# Mutating a minibinder against an anticodon-binding domain protein

The target was an aminoacyl-tRNA synthetase class I anticodon-binding domain-containing protein.

Target sequence: MVPLVQERIKTLADVIALVDFFFQEDISYEPEMLIGKKMTAAESLEALRRAYETVAELPSFDEGTLETALRNLAEELGLKAGQLFGIIRVAITGKKVAPPLFGTMANLGRERTLARMEKALKLLEQLAK

Starting binder sequence: EIEIIYIDLYDERGENLFKRILMRELLRKFSKSLGPRTSDQFEAIVDFILRWLRYELLGREEEEEDEEDEDDEDI

Predicted structure:
């Protein structure tokens, strides 16, 4: 039997702590978490700004549409998918470990996703100063 | 405090039990912050969470090869 290390998820309380962002009106986290892997605050800000614009203009808010658009954006920006998606994940959940990003966005909905990204943009603007 | 490692999520009865427990606890903790429209989406969100938990626990059975925390970030 494979020794499994899912140390973050052992109890019901652990599950709730990882998904509470779905049910909270506002989320809170350390702004530095928004800085992408091997990126500066300024680079992370530009990436998130571009992601916000992309998401705001999507014709539909489903998992497939979100994935296609954001993968195309990562390529356009010369970013690895993990760099861009990691920034967005923190913006909308406040966490580094969360359910799959595009399903999370679709279930969170357009309005809450954009509102959380907007607040994250403001936090990154302060860090990039 | 309920340890989820004792619930068989591959079994329909175990998954249904866990879903009821999870929904009850989420409602207990967050019902005051849920509006009517969010309540309509509540079960769908819980179903999405359950699919995610199965993915994490299924990886438990296949992780003897390699553990890749970046794959979920890319997809």
């Amino acid at each position: 039997m494979v020794p499994l290390v899912q140390e973050r998820i052992k109890t019901l309380a652990d599950v709730i702590a990882l998904v509470d962002f779905f049910f909270q009106e506002d989320i809170s986290y350390e702004p530095e978490m928004l800085i992408g892997k091997k990126m500066t605050a300024a680079e992370s800000l530009e990436a998130l700004r571009r992601a916000y614009e992309t998401v705001a203009e999507l014709p539909s808010f489903d998992e497939g549409t979100l994935e296609t658009a954001l993968r195309n954006l990562a390529e356009e920006l010369g970013l690895k998918a993990g760099q861009l998606f990691g920034i967005i994940r923190v913006a909308i959940t406040g966490k580094k470990v969360a359910p799959p990003l595009f399903g999370t966005m679709a279930n969170l909905g357009r309005e809450r996703t954009l509102a959380r990204m907007e607040k994250a943009l403001k936090l990154l603007e302060q860090l990039a100063k | 405090e309920i340890e989820i490692i004792y619930i068989d999520l591959y079994d329909e009865r175990g998954e249904n039990l866990f879903k009821r427990i999870l929904m009850r606890e989420l409602l207990r903790k967050f019902s005051k912050s849920l509006g009517p429209r969010t309540s309509d989406q509540f079960e769908a969100i819980v179903d999405f969470i359950l699919r995610w938990l199965r993915y994490e626990l299924l990886g438990r059975e296949e992780e003897e090869e390699d553990e890749e925390d970046e794959d979920d970030e890319d997809i």

All structures and changes in binding described here were computed, and none was measured.

## Leu22Lys and Glu73Asp

The first variant had lysine in place of the binder's Leu22, which lay against target Leu12, and aspartate in place of Glu73, which grazed target Arg89 and Lys96. In the predictions, the pair appeared to compromise binding severely, so the starting design remained the baseline. Neither new residue held a contact, and binder Ile2 lost its backbone hydrogen bond to target Leu12. A charged lysine probably made a poor partner for that nonpolar residue.

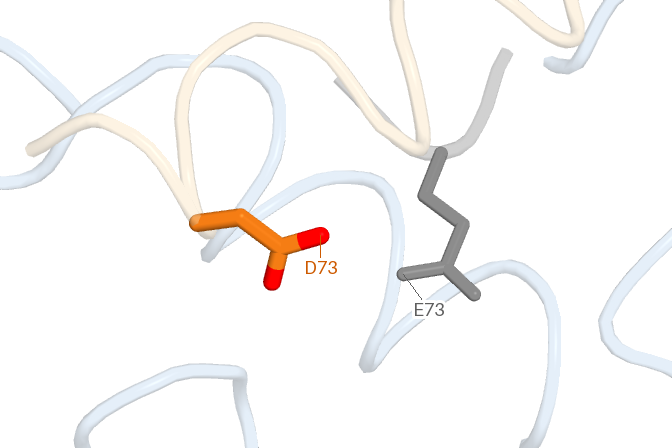
Glu73Asp, with the old binder overlaid on the new pose, the old side chain gray and the new orange; target residues, blue elsewhere, are too distant to appear. In every panel, a dashed line is a polar contact in that particular model; the text counts only contacts that most of the models share.

## Ile45Asn and Glu63Trp

Asparagine stood in place of Ile45, which touched target Phe22, Phe23 and Asn107, and tryptophan in place of Glu63, which had no steady partner. Judged against the baseline, the mutations conferred essentially no change in predicted binding and were not kept. Asn45 still met both phenylalanines and hydrogen-bonded to target Asn107, perhaps compensating for its lower hydrophobicity. Trp63 found no partner.

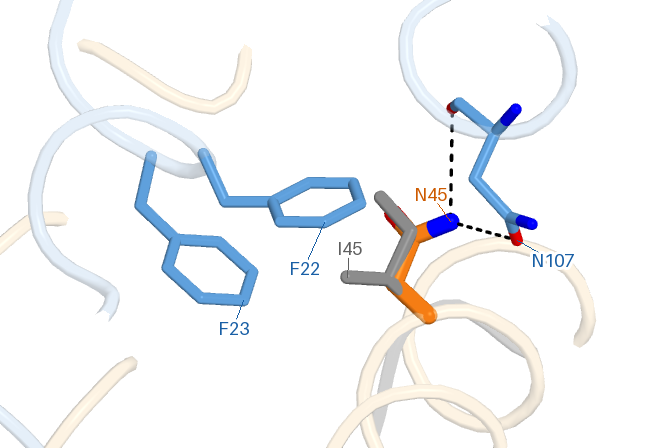
Ile45Asn beside target Phe22, Phe23 and Asn107.

## Ile49Ala, Leu53Phe and Glu63Gln

This variant carried alanine in place of Ile49, phenylalanine in place of Leu53 and glutamine in place of the unengaged Glu63. Ile49 had contacted target Val19, Phe22 and Phe23, and Leu53 target Ile9 and Val15. Per the model, the combination probably impaired recognition greatly, and it was discarded. The binder could not be placed reliably. Alanine may have left a cavity, or phenylalanine may have crowded its neighbours.

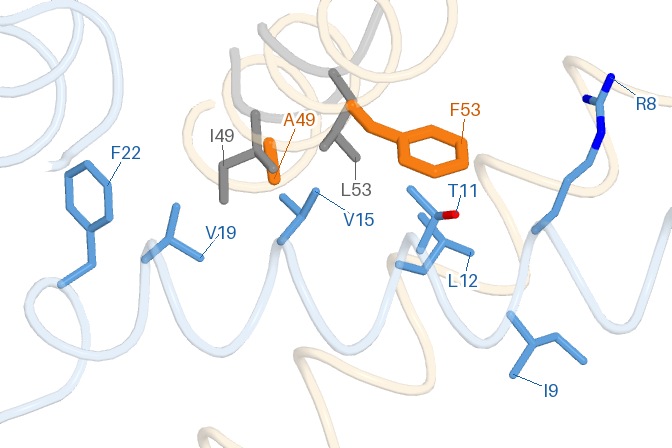
Ile49Ala and Leu53Phe among target residues including Ile9, Val15, Val19 and Phe22.

## Glu1Lys, Ala44Arg and Ile75Val

Lysine went in place of Glu1, which rested on target Thr11. Arginine in place of Ala44 and valine in place of Ile75 altered residues that brushed target Asn107 and Arg71, respectively. In predicted binding, the variant was about unchanged, and the baseline stood. Lys1 left Thr11, Val75 was free and Arg44 only skimmed Asn107, suggesting that these peripheral contacts mattered little.

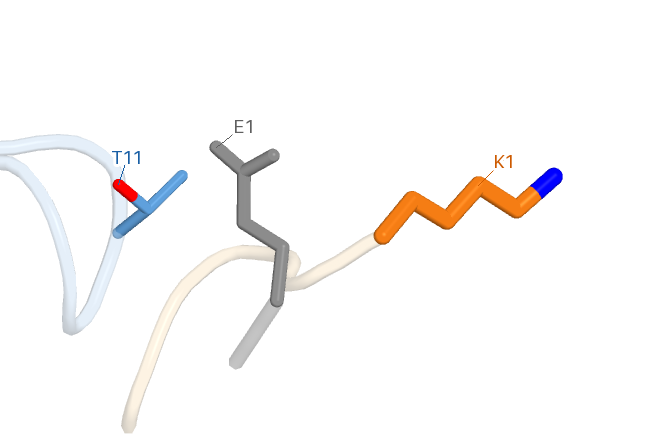
Glu1Lys near target Thr11.

## Glu64Asp and Asp74Glu

The acidic tail received aspartate in place of Glu64, which lacked a stable contact, and glutamate in place of Asp74, which grazed target Phe85. Carrying both, the binder formed a modelled interaction that roughly matched that of the baseline, and neither was retained. The new residues preserved the charge and stayed unengaged, which may explain the tolerance.

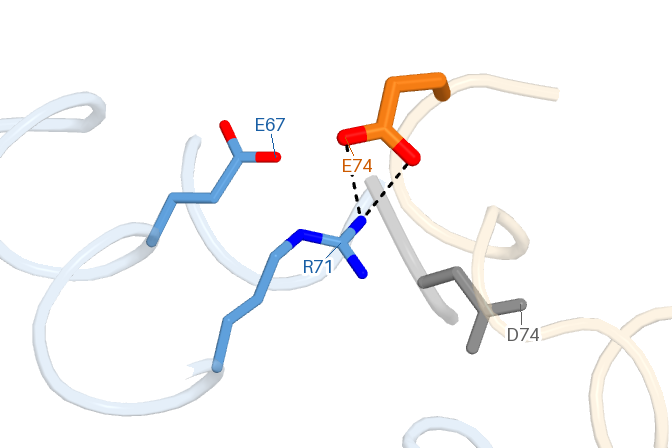
Asp74Glu with target Glu67 and Arg71, the old binder overlaid on the new pose.

## Phe48Glu, Glu67Ile and Asp74Glu

Glutamate in place of Phe48 came with isoleucine in place of the free Glu67 and, again, glutamate in place of Asp74. Phe48 had nestled among target Phe22, Pro99, Gly103, Thr104 and Asn107. Of the two designs, the better predicted binder was the baseline. Glu48 only skirted that pocket, and the tail mutations made no lasting contact. Exchanging a broad ring for a carboxylate, which is costly to bury, was the likely cause.

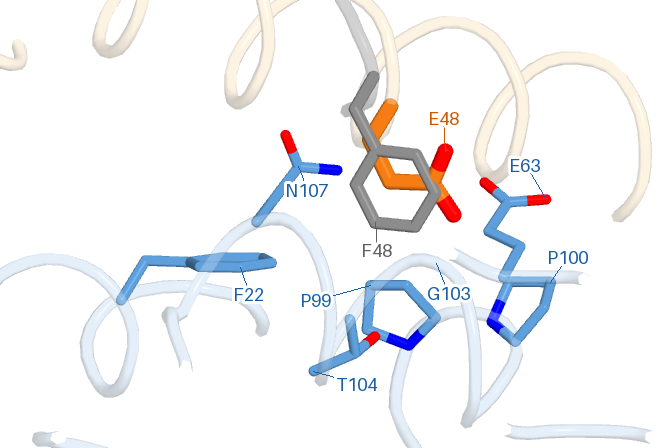
Phe48Glu with target residues including Phe22, Pro99, Pro100, Gly103 and Asn107.

## Ile2Met, Leu22Trp and Phe30Glu

Methionine in place of Ile2 and tryptophan in place of Leu22 altered residues touching target Leu12. Glutamate in place of Phe30 removed a ring lying on target Ile16, Asp20 and Phe23. In the predictions, the set appeared to compromise binding severely and was dropped. No dependable pose emerged. Repulsion from target Asp20 and crowding by tryptophan were both plausible, but could not be separated.

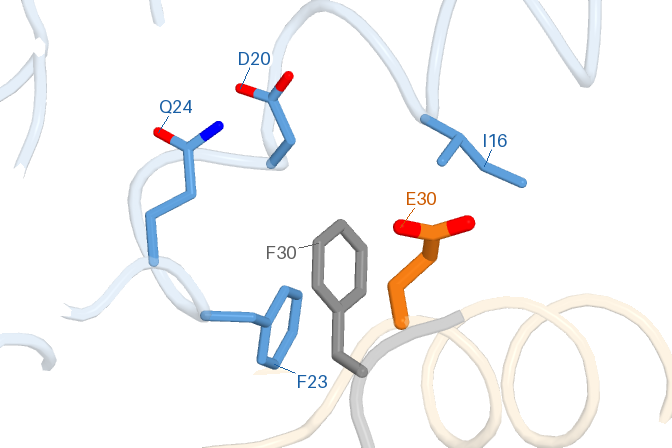
Phe30Glu with target Ile16, Asp20, Phe23 and Gln24.

## Phe48Met, Leu53Ser and Glu73Arg

Here methionine stood in place of the pocket-filling Phe48, serine in place of Leu53, which met target Ile9 and Val15, and arginine in place of the lightly engaged Glu73. Judged against the baseline, the mutations conferred greatly diminished predicted binding and were rejected. Met48 kept most of the pocket but lost target Pro99, Ser53 scarcely reached Val15, and Arg73 was free. Reduced nonpolar packing at both helical positions may have contributed.

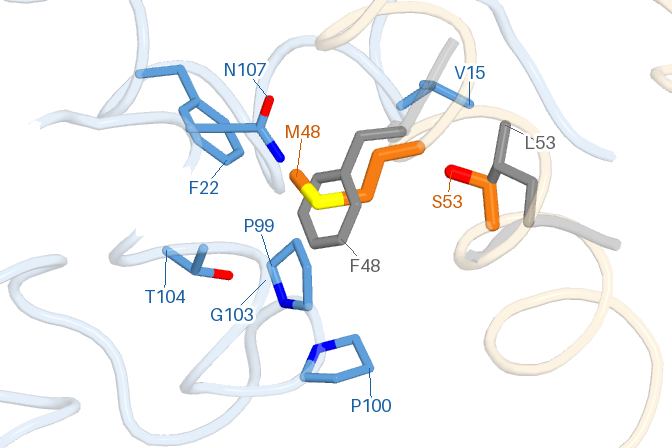
Phe48Met and Leu53Ser with target residues including Val15, Phe22, Pro99 and Asn107.

## Ile4Tyr and Glu73Ser

Tyrosine in place of Ile4 accompanied serine in place of the tail's Glu73. Ile4 had lain along target Ile9, Lys10 and Thr11, sharing a backbone hydrogen bond with Lys10. Per the model, the pair probably impaired recognition, and it was set aside. Neither new residue engaged the target, and binder Ile2 lost its backbone bond too. The larger ring may have disrupted the close fit of the N-terminal segment.

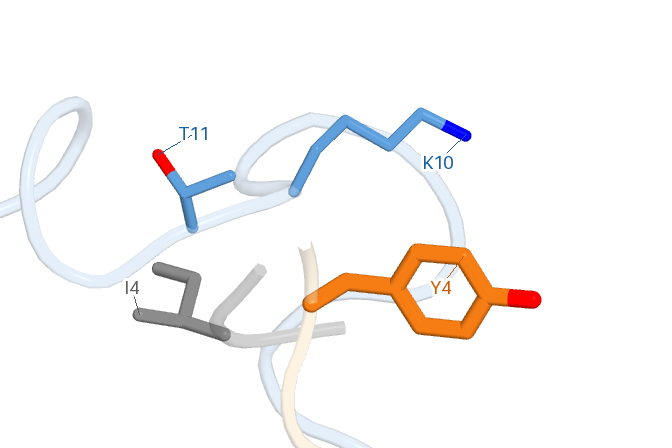
Ile4Tyr near target Lys10 and Thr11, the old binder overlaid on the new pose.

## Leu26Val and Glu64Phe

Valine went in place of Leu26, which touched target Ile16 and Phe23, and phenylalanine in place of the free Glu64. In computed binding, the variant was essentially unchanged, and it was not adopted. Val26 kept only Phe23, but binder Leu22 picked up Ile16 and Phe64 reached target Pro100, possibly offsetting the shorter side chain.

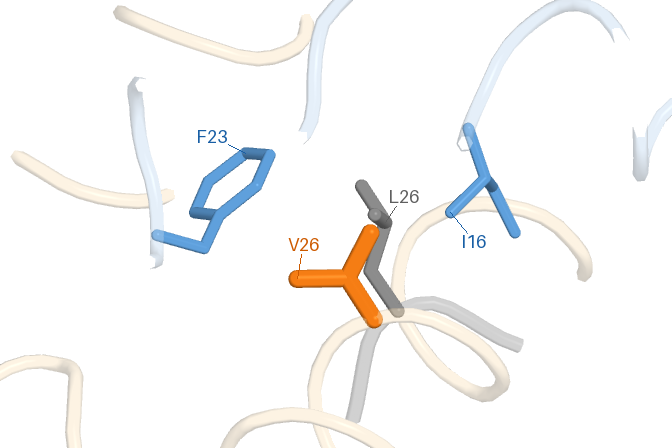
Leu26Val beside target Ile16 and Phe23.

## Phe48Leu, Glu63Pro and Glu73Leu

Leucine in place of Phe48 changed the occupant of the pocket at target Phe22, while proline in place of Glu63 and leucine in place of Glu73 altered the largely detached tail. Carrying these, the binder formed a weaker predicted interaction than the baseline, which stood. Leu48 held only target Pro99 and Gly103, and binder Ile49 lost target Phe22 and Phe23. Hydrophobicity alone seemed insufficient without the ring's breadth.

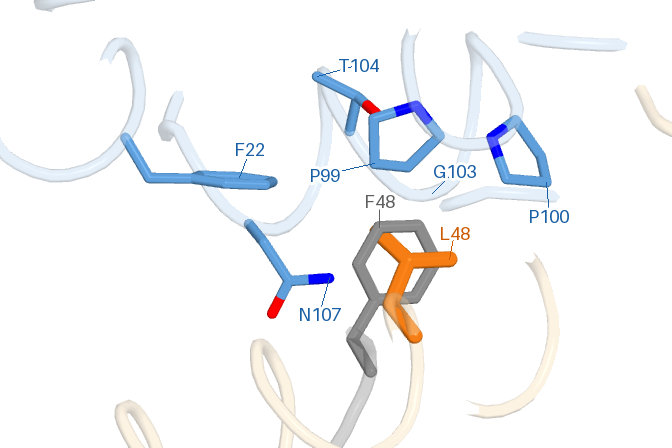
Phe48Leu with target Phe22, Pro99, Pro100, Gly103, Thr104 and Asn107.

## Phe18Ile and Glu61Leu

Isoleucine stood in place of Phe18, which leaned on target Leu12, and leucine in place of Glu61, which had no steady contact. Of the two designs, the baseline was by far the better predicted binder. The variant's placement was too uncertain for contacts to explain the loss, although a smaller side chain might have covered Leu12 less well.

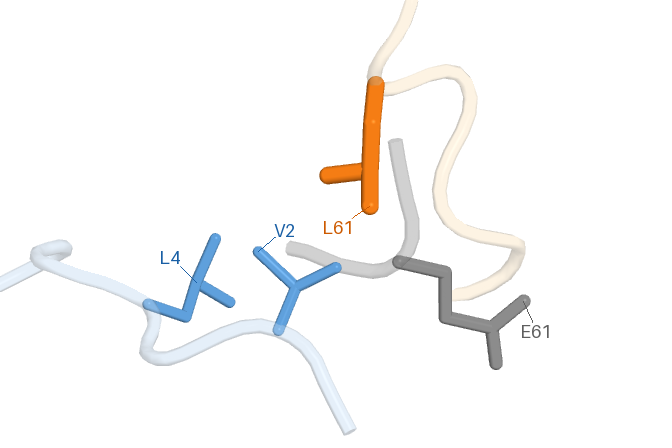
Glu61Leu near target Val2 and Leu4, the variant overlaid on the earlier design's pose.

## Leu22Ile and Glu56Gln

This variant had isoleucine in place of Leu22, a partner of target Leu12, and glutamine in place of Glu56, which brushed target Leu4, Gln6 and Arg8. In the predictions, the pair appeared to compromise binding severely and was discarded. Ile22 only grazed target Leu12, Val15 and Ile16, Gln56 was free, and binder Ile2 let go of Leu12. Position 22 may have required leucine's shape, since isoleucine branches nearer the backbone, though Gln56 could have contributed.

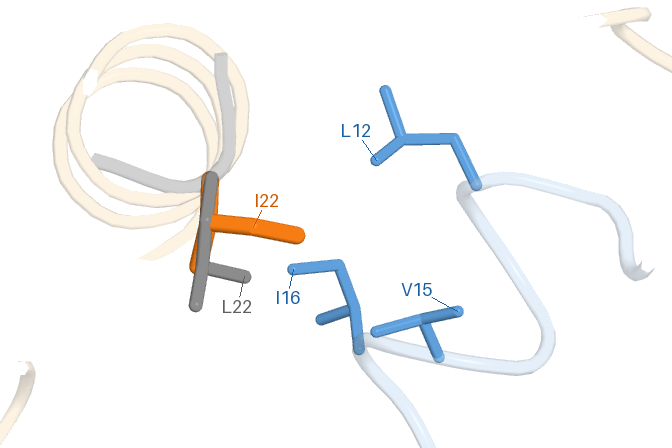
Leu22Ile facing target Leu12, Val15 and Ile16.

## Ile45Met, Glu73Ser and Ile75Leu

Methionine went in place of Ile45, which met target Phe22, Phe23 and Asn107. Serine in place of Glu73 and leucine in place of Ile75 changed residues with only glancing contacts. Judged against the baseline, the set conferred diminished predicted binding and was not kept. Met45 retained the phenylalanines but lost Asn107, which both isoleucine and asparagine had reached. That loss may have mattered, although the mutated tail residues also disengaged.

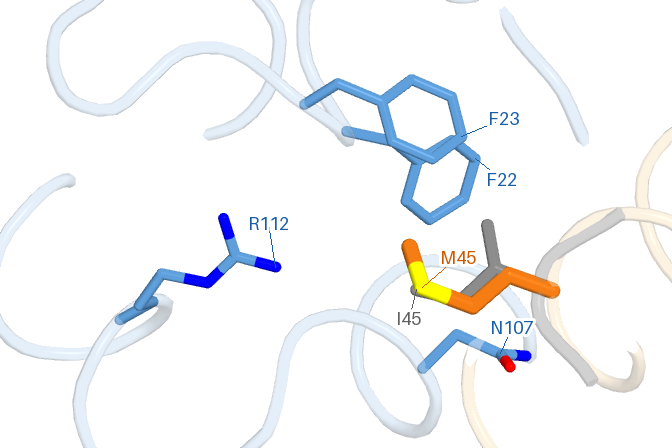
Ile45Met with target Phe22, Phe23, Asn107 and Arg112.

## Leu17Arg, Gln41Asn and Asp72Met

Arginine in place of Leu17, asparagine in place of Gln41 and methionine in place of Asp72 all altered residues without stable target contacts. Per the model, the combination probably enhanced recognition, and it became the baseline. The new side chains were also unengaged, but the binder's N-terminal segment shifted. Ile5 took over from Ile2 the backbone bond to target Leu12, Tyr6 met target Thr11, and Ile4 left target Ile9. This realignment may have helped, but the contacts did not reveal which mutation caused it.

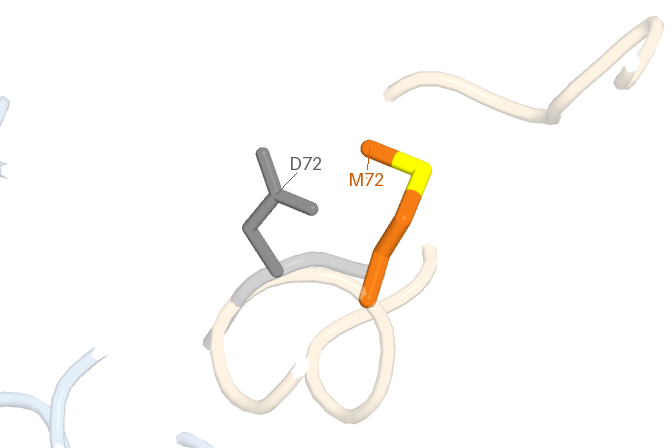
Asp72Met, with no target residue near enough to draw.

## Glu1Ser and Ile4Glu

On the new baseline, serine went in place of Glu1, now free, and glutamate in place of Ile4, which now touched only target Thr11. Carrying both, the binder formed a stronger predicted interaction than the baseline, and they were kept. Neither held a contact, but binder Ile2 gained a backbone hydrogen bond to target Ala13, against which binder Glu3 also settled. The realignment had probably freed position 4 from the role it held when tyrosine was tried, allowing a polar residue there.

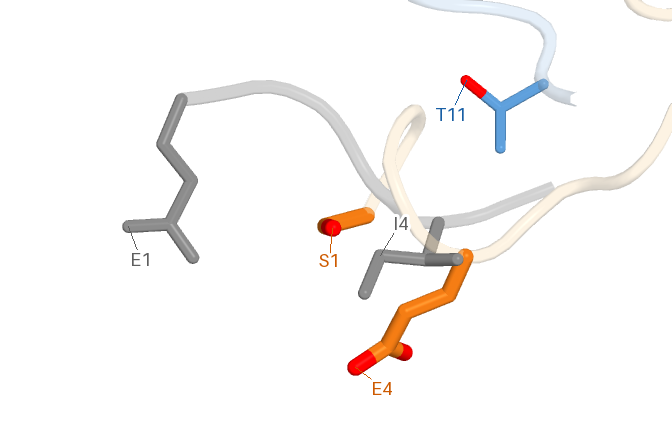
Glu1Ser and Ile4Glu with target Thr11.

## The resulting design and the target's preferences

The best predicted binder overall combined Glu1Ser, Ile4Glu, Leu17Arg, Gln41Asn and Asp72Met. It outranked the starting design, and its interface was modelled with confidence.

Final binder sequence: SIEEIYIDLYDERGENRFKRILMRELLRKFSKSLGPRTSDNFEAIVDFILRWLRYELLGREEEEEDEEDEDMEDI

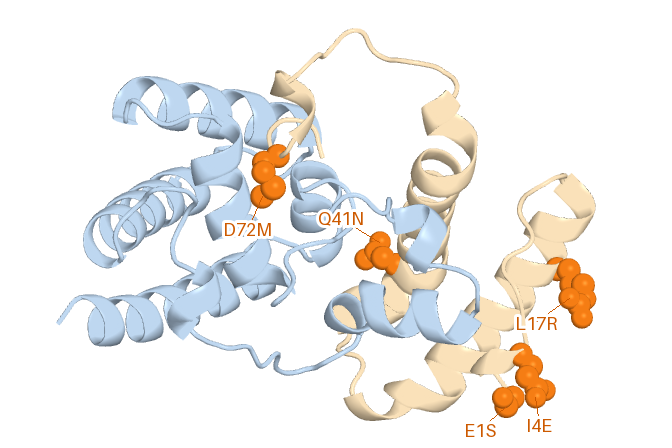
The final complex, with the target pale blue, the binder pale orange and side chains that differ from the start as orange spheres.

The predictions favored two helices presenting nonpolar side chains to a largely hydrophobic surface. Binder Phe18 and Leu22 covered target Leu12, while binder Leu26, Phe30, Ile45 and Ile49 surrounded target Phe23. Binder Phe48 and Trp52 lay against target Pro99 and Pro100, and binder Leu53 met target Val15. They also favored an N-terminal segment paired with the target's backbone, with Ile2, Ile5 and Ile7 bonded to target Ala13, Leu12 and Lys10.

Because no mutation was tested alone, individual preferences remained inferences. The predictions favored phenylalanine at 18 and 48, leucine at 22, and sizeable aliphatic residues at 49 and 53, while tolerating valine at 26 and asparagine at 45. They argued against charge at 22, 30 or 48, and even against nonpolar substitutes at 22 and 48. Every variant that replaced binder Glu73 also fared worse, though always alongside an interface mutation. The predicted gains came with the hydrophobic core left intact and changes confined to residues making little or no contact.